# Substitutions in a minibinder against an NmrA-like protein

The target was an NmrA-like domain-containing protein from Hypocreomycetidae.

Target sequence: MADPTPIPIILCGKTEFVGEKVIEALKPEIEVVHFILPGESGKVIIPELLRGNPPPSHPDLSTIGSGNYTRIPEAVVLGGAFEYEDIETLRDAVKAVDGSLGVSWIRQDTNLPAPPVTSPEYPKLMTKRTKEAIIELKRNGKLDRKTDRVEWY

Starting binder sequence: GREELLRAARELFEAEVERLEARGYVNRSRPRDRRRLDAALRLIGESERLNPDDETMQIVLFEAHSIVFPNSPVAEVRRFTASVRALFEAAR

Modelled complex:
């Protein structure tokens, strides 16, 4: 049976300005339930979202996303502002809360060709790659919450 | 017009750098800070030559800020992005 229900995700990025645009461009296939800014907030917010809870209070709590927190995220998508060490810190924080929590971590592959960040084509290409990666992982049964893995877009 | 908006955008970035210097986040006398500022200004200049749309120019300004202030607190990033948004909203 075809499932038109959007895939719920967490999106991580440097600014809410860009985040708002990516959230809109990912519709209708993908629902960003909450947006995560850099720094410490992801370590406390992401584990709660994966448990189906609203984000706890935090000074860096973002203001964007659908807010449908009963939609348990199937992926955490991270832009280029999040380095491998940042991702590992977040993964460790999730495991520290509940070692059985898993999610697909999907990070921009900076080795892939891309137009300059100053090009109007850059955000279009990045959004397209992100959407295709999530949908492909879902189709292949690799977008699950039982195994903690890093994928690339 | 368009040239005036792009000039105002560059001036907004330069004013932000001055503000952060006053707060001790940037010191132009340090070679690393000088190199970062030069790289950020080159990025802005390269974009200006391409006659970017409003969205592209805003993204370029945010990237330039990130180059100068790679460890900037979220509150500082939010303050700058709000200033940039206000500039482009007023120009519409």
């Amino acid at each position: 049976m075809a499932d038109p229900t959007p895939i719920p995700i967490i999106l991580c990025g440097k600014t809410e300005f860009v985040g708002e645009k990516v959230i809109e461009a990912l519709k209708p296939e993908i629902e960003v339930v909450h947006f995560i800014l850099p720094g410490e907030s992801g370590k406390v917010i992401i584990p709660e979202l994966l448990r189906g809870n609203p984000p706890p209070s935090h000074p860096d709590l973002s203001t964007i996303g659908s807010g449908n927190y009963t939609r348990i995220p199937e992926a955490v998508v991270l832009g280029g502002a999040f380095e491998y060490e940042d991702i590992e810190t977040l993964r460790d924080a999730v495991k520290a809360v509940d070692g059985s929590l898993g999610v697909s971590w999907i990070r921009q592959d900076t080795n892939l060709p891309a137009p300059p960040v100053t090009s109007p084509e850059y955000p279009k290409l990045m959004t397209k790659r992100t959407k295709e990666a999530i949908i492909e992982l879902k189709r292949n049964g690799k977008l699950d919450r039982k195994t903690d893995r890093v994928e690339w877009y | 017009g368009r040239e005036e908006l792009l000039r105002a955008a560059r001036e907004l970035f330069e004013a932000e750098v001055e503000r952060l210097e006053a707060r001790g986040y940037v010191n132009r006398s340090r070679p690393r800070d000088r190199r970062r500022l030069d790289a950020a200004l080159r990025l802005i200049g390269e974009s200006e030559r391409l006659n970017p749309d409003d969205e592209t120019m805003q993204i370029v300004l945010f990237e330039a800020h990130s180059i100068v202030f790679p460890n900037s607190p979220v509150a500082e990033v939010r303050r700058f992005t709000a200033s940039v948004r206000a500039l482009f909203e007023a120009a519409r």

All structures and binding effects described here were computed, not measured.

## Aspartate in place of Phe62

The binder's Phe62, in helix 3, rested against target Phe17. The aspartate variant was predicted to bind far more weakly than the starting design. It could not be placed reliably, probably because a short, charged side chain made a poor partner for an aromatic ring.

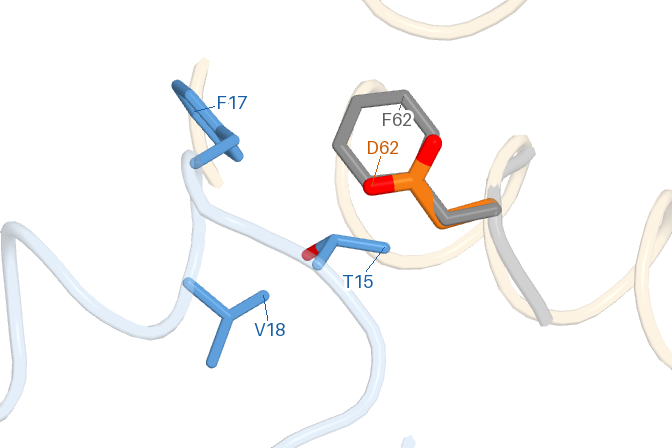
Aspartate (orange) in place of Phe62 (gray), with target Thr15, Phe17 and Val18 (blue). Here and below, any dashes link polar atoms that lie close in one sampled model; the text goes by what most predictions agree on, which may be fewer bonds.

## Leucine in place of Glu63

Next along helix 3, Glu63 only grazed target Val117. The leucine variant bound far worse in the prediction. Its position was uncertain, and that faint contact did not explain so large a loss.

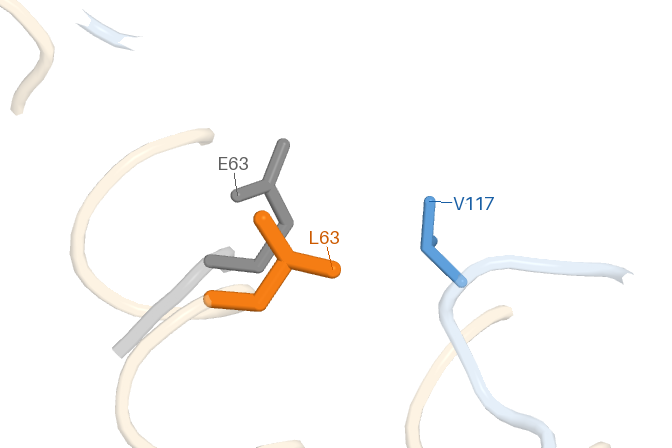
Leucine in place of Glu63, with target Val117.

## Proline in place of Arg78

Arg78, in binder helix 4, formed a salt bridge with target Glu16 and hydrogen bonds to the target backbone at Pro59 and Leu61. According to the model, proline decreased binding. No dependable arrangement emerged. Proline can supply neither interaction, and it may also have distorted the helix.

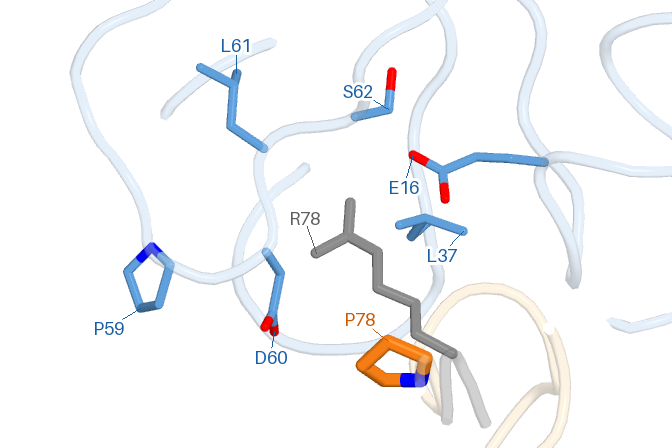
Proline in place of Arg78, overlaid on the earlier pose, with target Glu16, Pro59 and Leu61.

## Glutamate in place of Gln58

Gln58, in binder helix 3, lay against target Phe17. Weaker binding was expected of the glutamate variant. Its contacts could not be assigned, but the two side chains are similar in shape, suggesting that charge beside the ring was the problem.

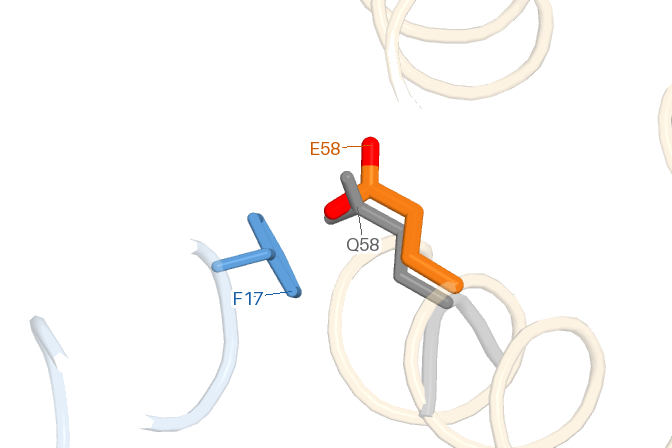
Glutamate in place of Gln58, with target Phe17.

## Aspartate in place of Ile59

The neighbouring Ile59 also touched target Phe17. As computed, the aspartate variant bound much worse. It found no convincing fit, plausibly because aspartate offers little nonpolar surface and is costly to remove from water.

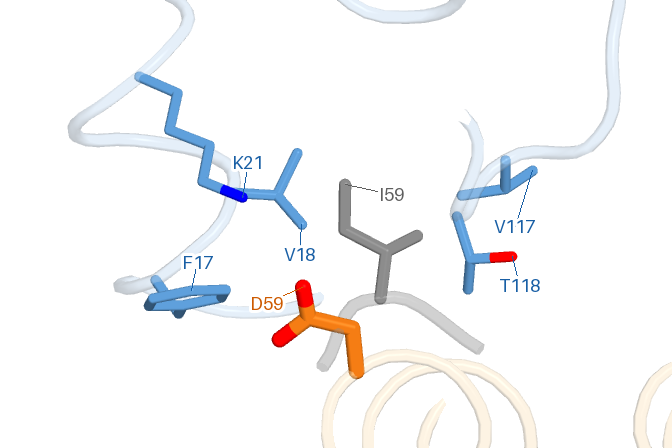
Aspartate in place of Ile59, with target Phe17, Val18 and Lys21.

## Histidine in place of Thr56

Thr56, in binder helix 3, brushed the target's loop residues Thr118 and Pro120. In the model, histidine left binding about unchanged. It hydrogen-bonded to the Thr118 backbone and lay against Thr118, Ser119 and Pro120, while binder Glu63 settled against target Val117. The added contacts brought no evident benefit, and threonine stayed.

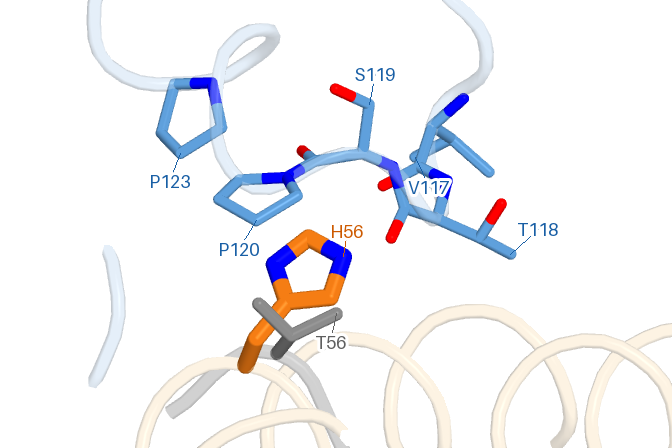
Histidine in place of Thr56, with target Thr118, Ser119 and Pro120.

## Asparagine in place of Glu63

This substitution put a shorter, neutral side chain where Glu63 had skimmed target Val117. The variant was predicted to bind more weakly than the starting design. With no trustworthy placement, the cause remained open, although lost charge or reach could have mattered.

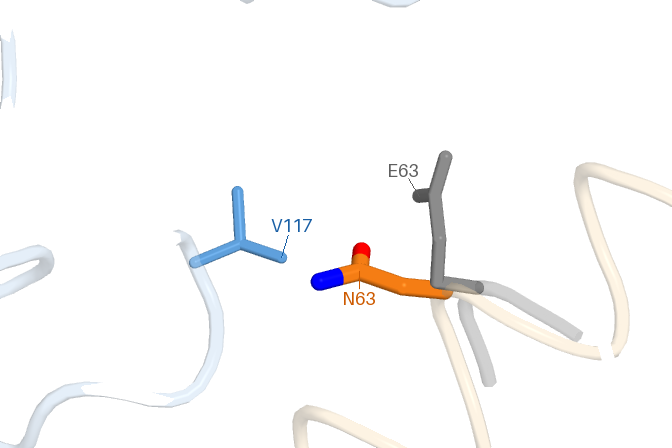
Asparagine in place of Glu63, with target Val117.

## Glutamine in place of Val74

Val74, in binder helix 4, nestled against Leu37 and Asp60 in the target's loops. The glutamine variant bound far worse, by prediction. The complex was poorly defined, perhaps because a longer, polar side chain did not suit the space valine had filled.

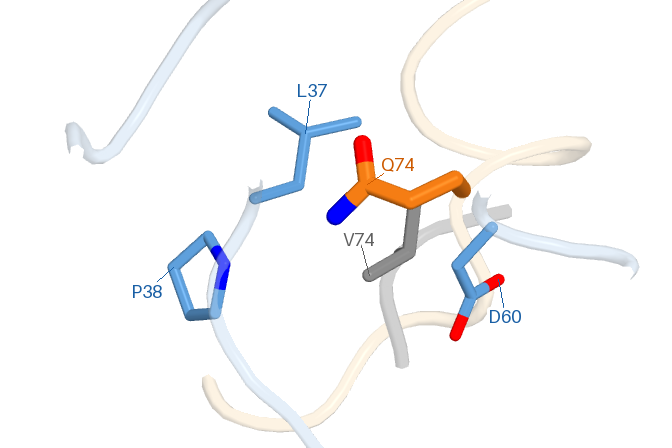
Glutamine in place of Val74, with target Leu37, Pro38 and Asp60.

## Aspartate in place of Glu11

Glu11, in binder helix 1, had no lasting contact with the target. According to the model, aspartate left binding essentially unaffected. It had no lasting contact either, which probably explained the result, although binder Glu63 gained contact with target Val117. The substitution was not kept.

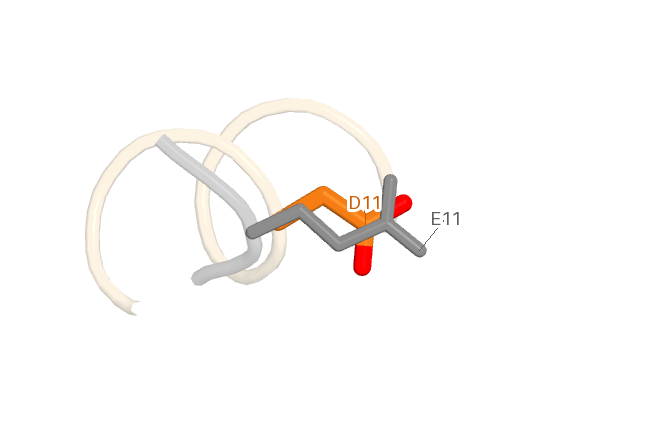
Aspartate in place of Glu11, with no target residue near enough to show.

## Lysine in place of Phe62

Here a flexible, positive side chain replaced the binder ring that met target Phe17. The variant was expected to show much weaker binding. Its placement was unreliable. Both charges had now fared badly here, suggesting a need for nonpolar contact.

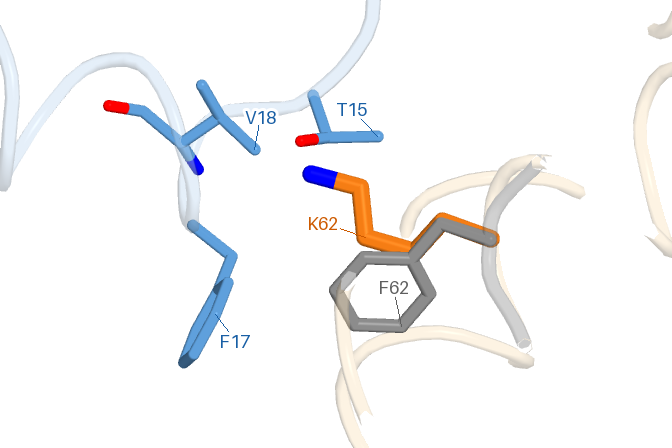
Lysine in place of Phe62, overlaid on the earlier pose, with target Thr15, Phe17 and Val18.

## Aspartate in place of Arg78

This substitution reversed the charge of the binder residue that engaged target Glu16 and the backbone of Pro59 and Leu61. The variant bound far worse in the calculation. No clear fit emerged; aspartate could not donate arginine's hydrogen bonds and may have repelled Glu16.

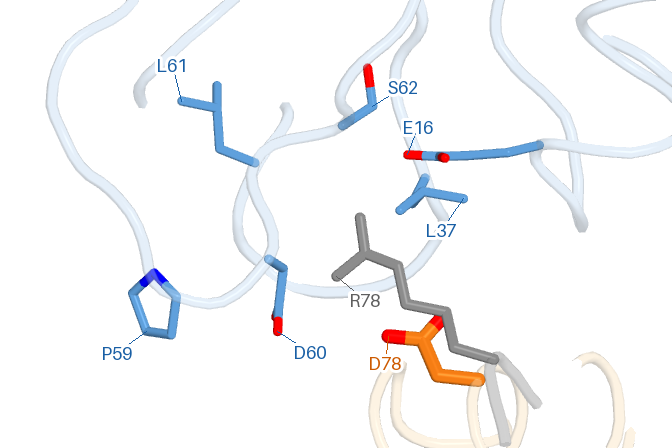
Aspartate in place of Arg78, with target Glu16, Pro59 and Leu61.

## Leucine in place of Phe62

The binder ring facing target Phe17 was exchanged for a smaller, branched hydrocarbon. In the model, leucine increased binding. It kept the Phe17 contact and also reached target Thr15, so it probably fitted more snugly while remaining nonpolar. This variant became the best design so far.

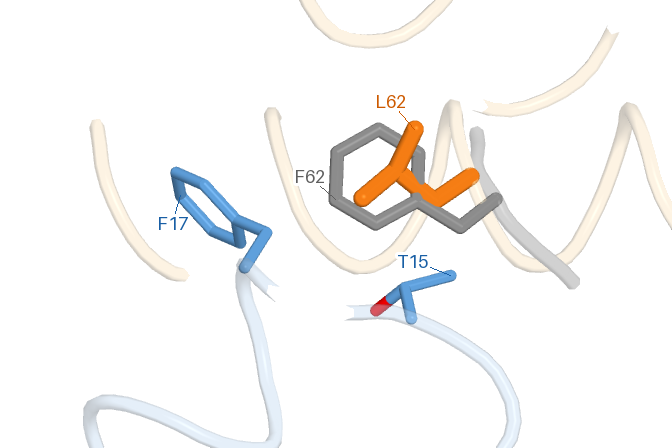
Leucine in place of Phe62, with target Thr15 and Phe17.

## Glycine in place of Ser47

In the Leu62 design, Ser47 of helix 2 pressed against target Thr118. The glycine variant was predicted to bind far more strongly. Glycine itself scarcely met Thr118, but binder Glu46 gained contact with that residue as binder Leu43 lost it. Removing the side chain may have let the target loop settle differently, outweighing glycine's usual cost to a helix. Gly47 was carried forward with Leu62.

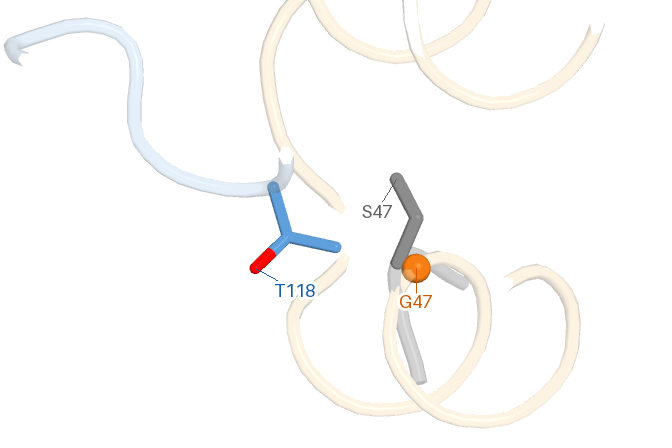
Glycine in place of Ser47, with target Thr118.

## Phenylalanine in place of Leu43

Leu43, in binder helix 2, now leaned on target Val117. As modelled, the phenylalanine variant bound much worse than the best design so far. The ring touched Val117 and Thr118, and binder Leu50 also reached Thr118. However, the binder's Glu46 and Thr56 lost their packing against Thr118, as did its Glu63 against Val117. The extra bulk probably displaced the loop, and leucine stayed.

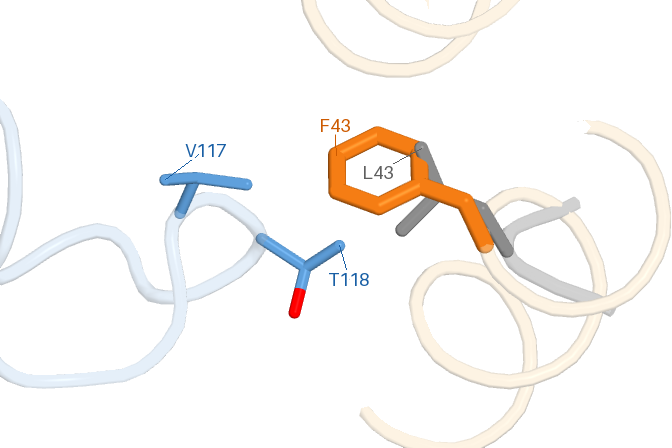
Phenylalanine in place of Leu43, with target Val117 and Thr118.

## Valine in place of Arg85

Arg85, in binder helix 4, touched target Phe17 and formed a salt bridge with target Glu20. According to the model, valine increased binding. It retained the Phe17 contact without the salt bridge, while binder Glu63 stopped packing against target Val117. A compact nonpolar neighbour for Phe17 may have been worth more than the ion pair. Val85 joined Gly47 and Leu62.

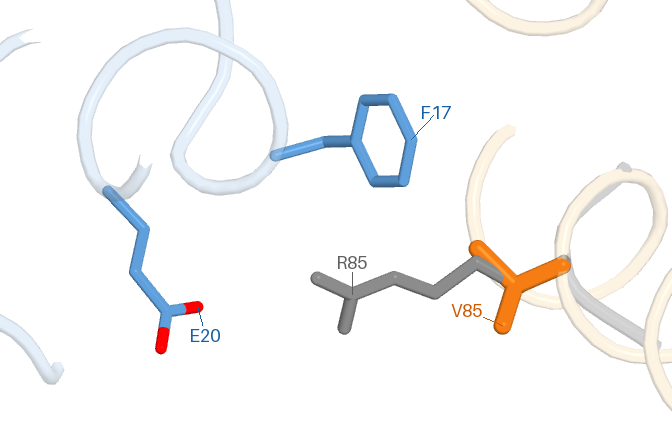
Valine in place of Arg85, with target Phe17 and Glu20.

## Aspartate in place of Glu63

In the best design so far, Glu63 formed a salt bridge with target Lys14. The aspartate variant was expected to bind more weakly. It lost the bridge and only grazed target Val117. Binder Leu43 also left Val117, although the backbone of binder Pro70 gained a hydrogen bond to Lys14. Since the charge was preserved, glutamate's longer reach seemed to matter, and it was retained.

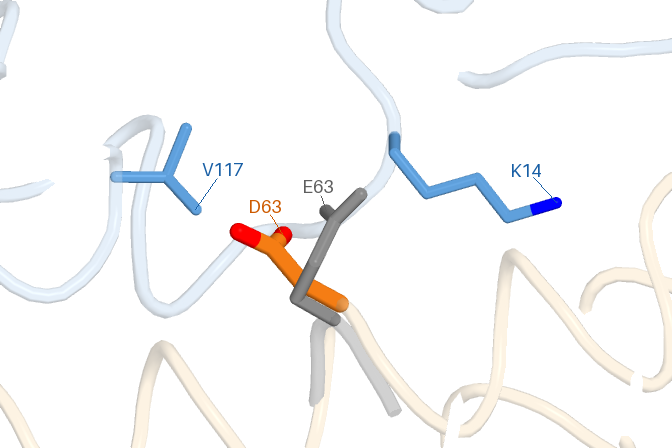
Aspartate in place of Glu63, with target Lys14 and Val117.

## Phenylalanine in place of Glu46

Glu46, in binder helix 2, lay against target Thr118 and hydrogen-bonded to it. The phenylalanine variant bound far worse in the prediction. The ring still touched Thr118, but the hydrogen bond disappeared, as did the salt bridge from binder Glu63 to target Lys14. A new backbone hydrogen bond from binder Pro70 to Lys14 apparently did not compensate.

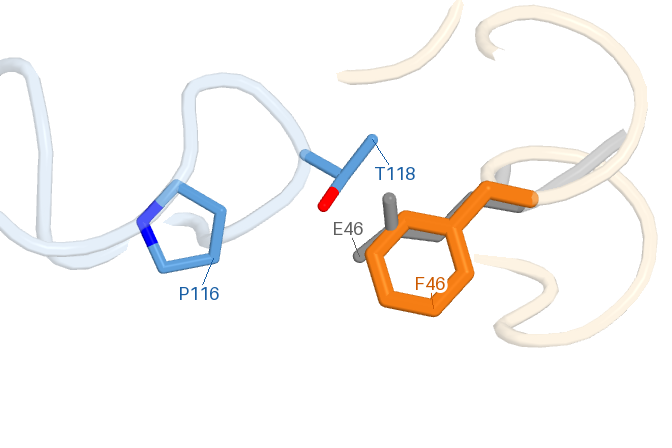
Phenylalanine in place of Glu46, with target Pro116 and Thr118.

## The final design and what the target wants

The best design overall combined glycine in place of Ser47, leucine in place of Phe62 and valine in place of Arg85. It was predicted to bind far better than the starting design, with a confidently modelled interface.

Final binder sequence: GREELLRAARELFEAEVERLEARGYVNRSRPRDRRRLDAALRLIGEGERLNPDDETMQIVLLEAHSIVFPNSPVAEVRRFTASVVALFEAAR

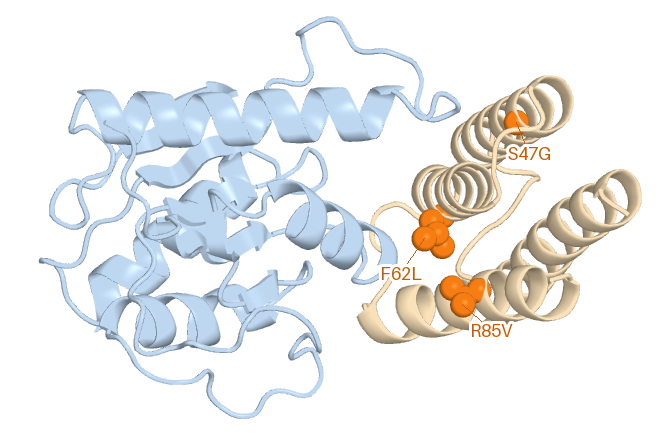
The final complex, with the target pale blue, the binder pale orange and the side chains that differ from the start as orange spheres.

Around target Phe17, the predictions favored uncharged binder side chains: glutamine at 58, leucine at 62 and valine at 85, with Thr81 also making contact. Isoleucine at 59 was strongly preferred to aspartate, although it was not among the final contacts.

At the target's Val117 and Thr118, they favored leucine at binder position 43, a hydrogen-bonding glutamate at 46 and the room left by glycine at 47. The binder's Thr56 and Val60 completed that surface.

Elsewhere, they favored arginine at 78 for target Glu16 and the nearby loop backbone, glutamate at 63 to reach target Lys14, and compact valine at 74 against target Leu37 and Asp60.

The changes to avoid, on these predictions, were acidic residues at 58 or 59, either charge at 62, bulky rings at 43 or 46, a longer polar residue at 74, and loss of the charge or reach of Glu63 or Arg78. Added contacts alone did not ensure better predicted binding.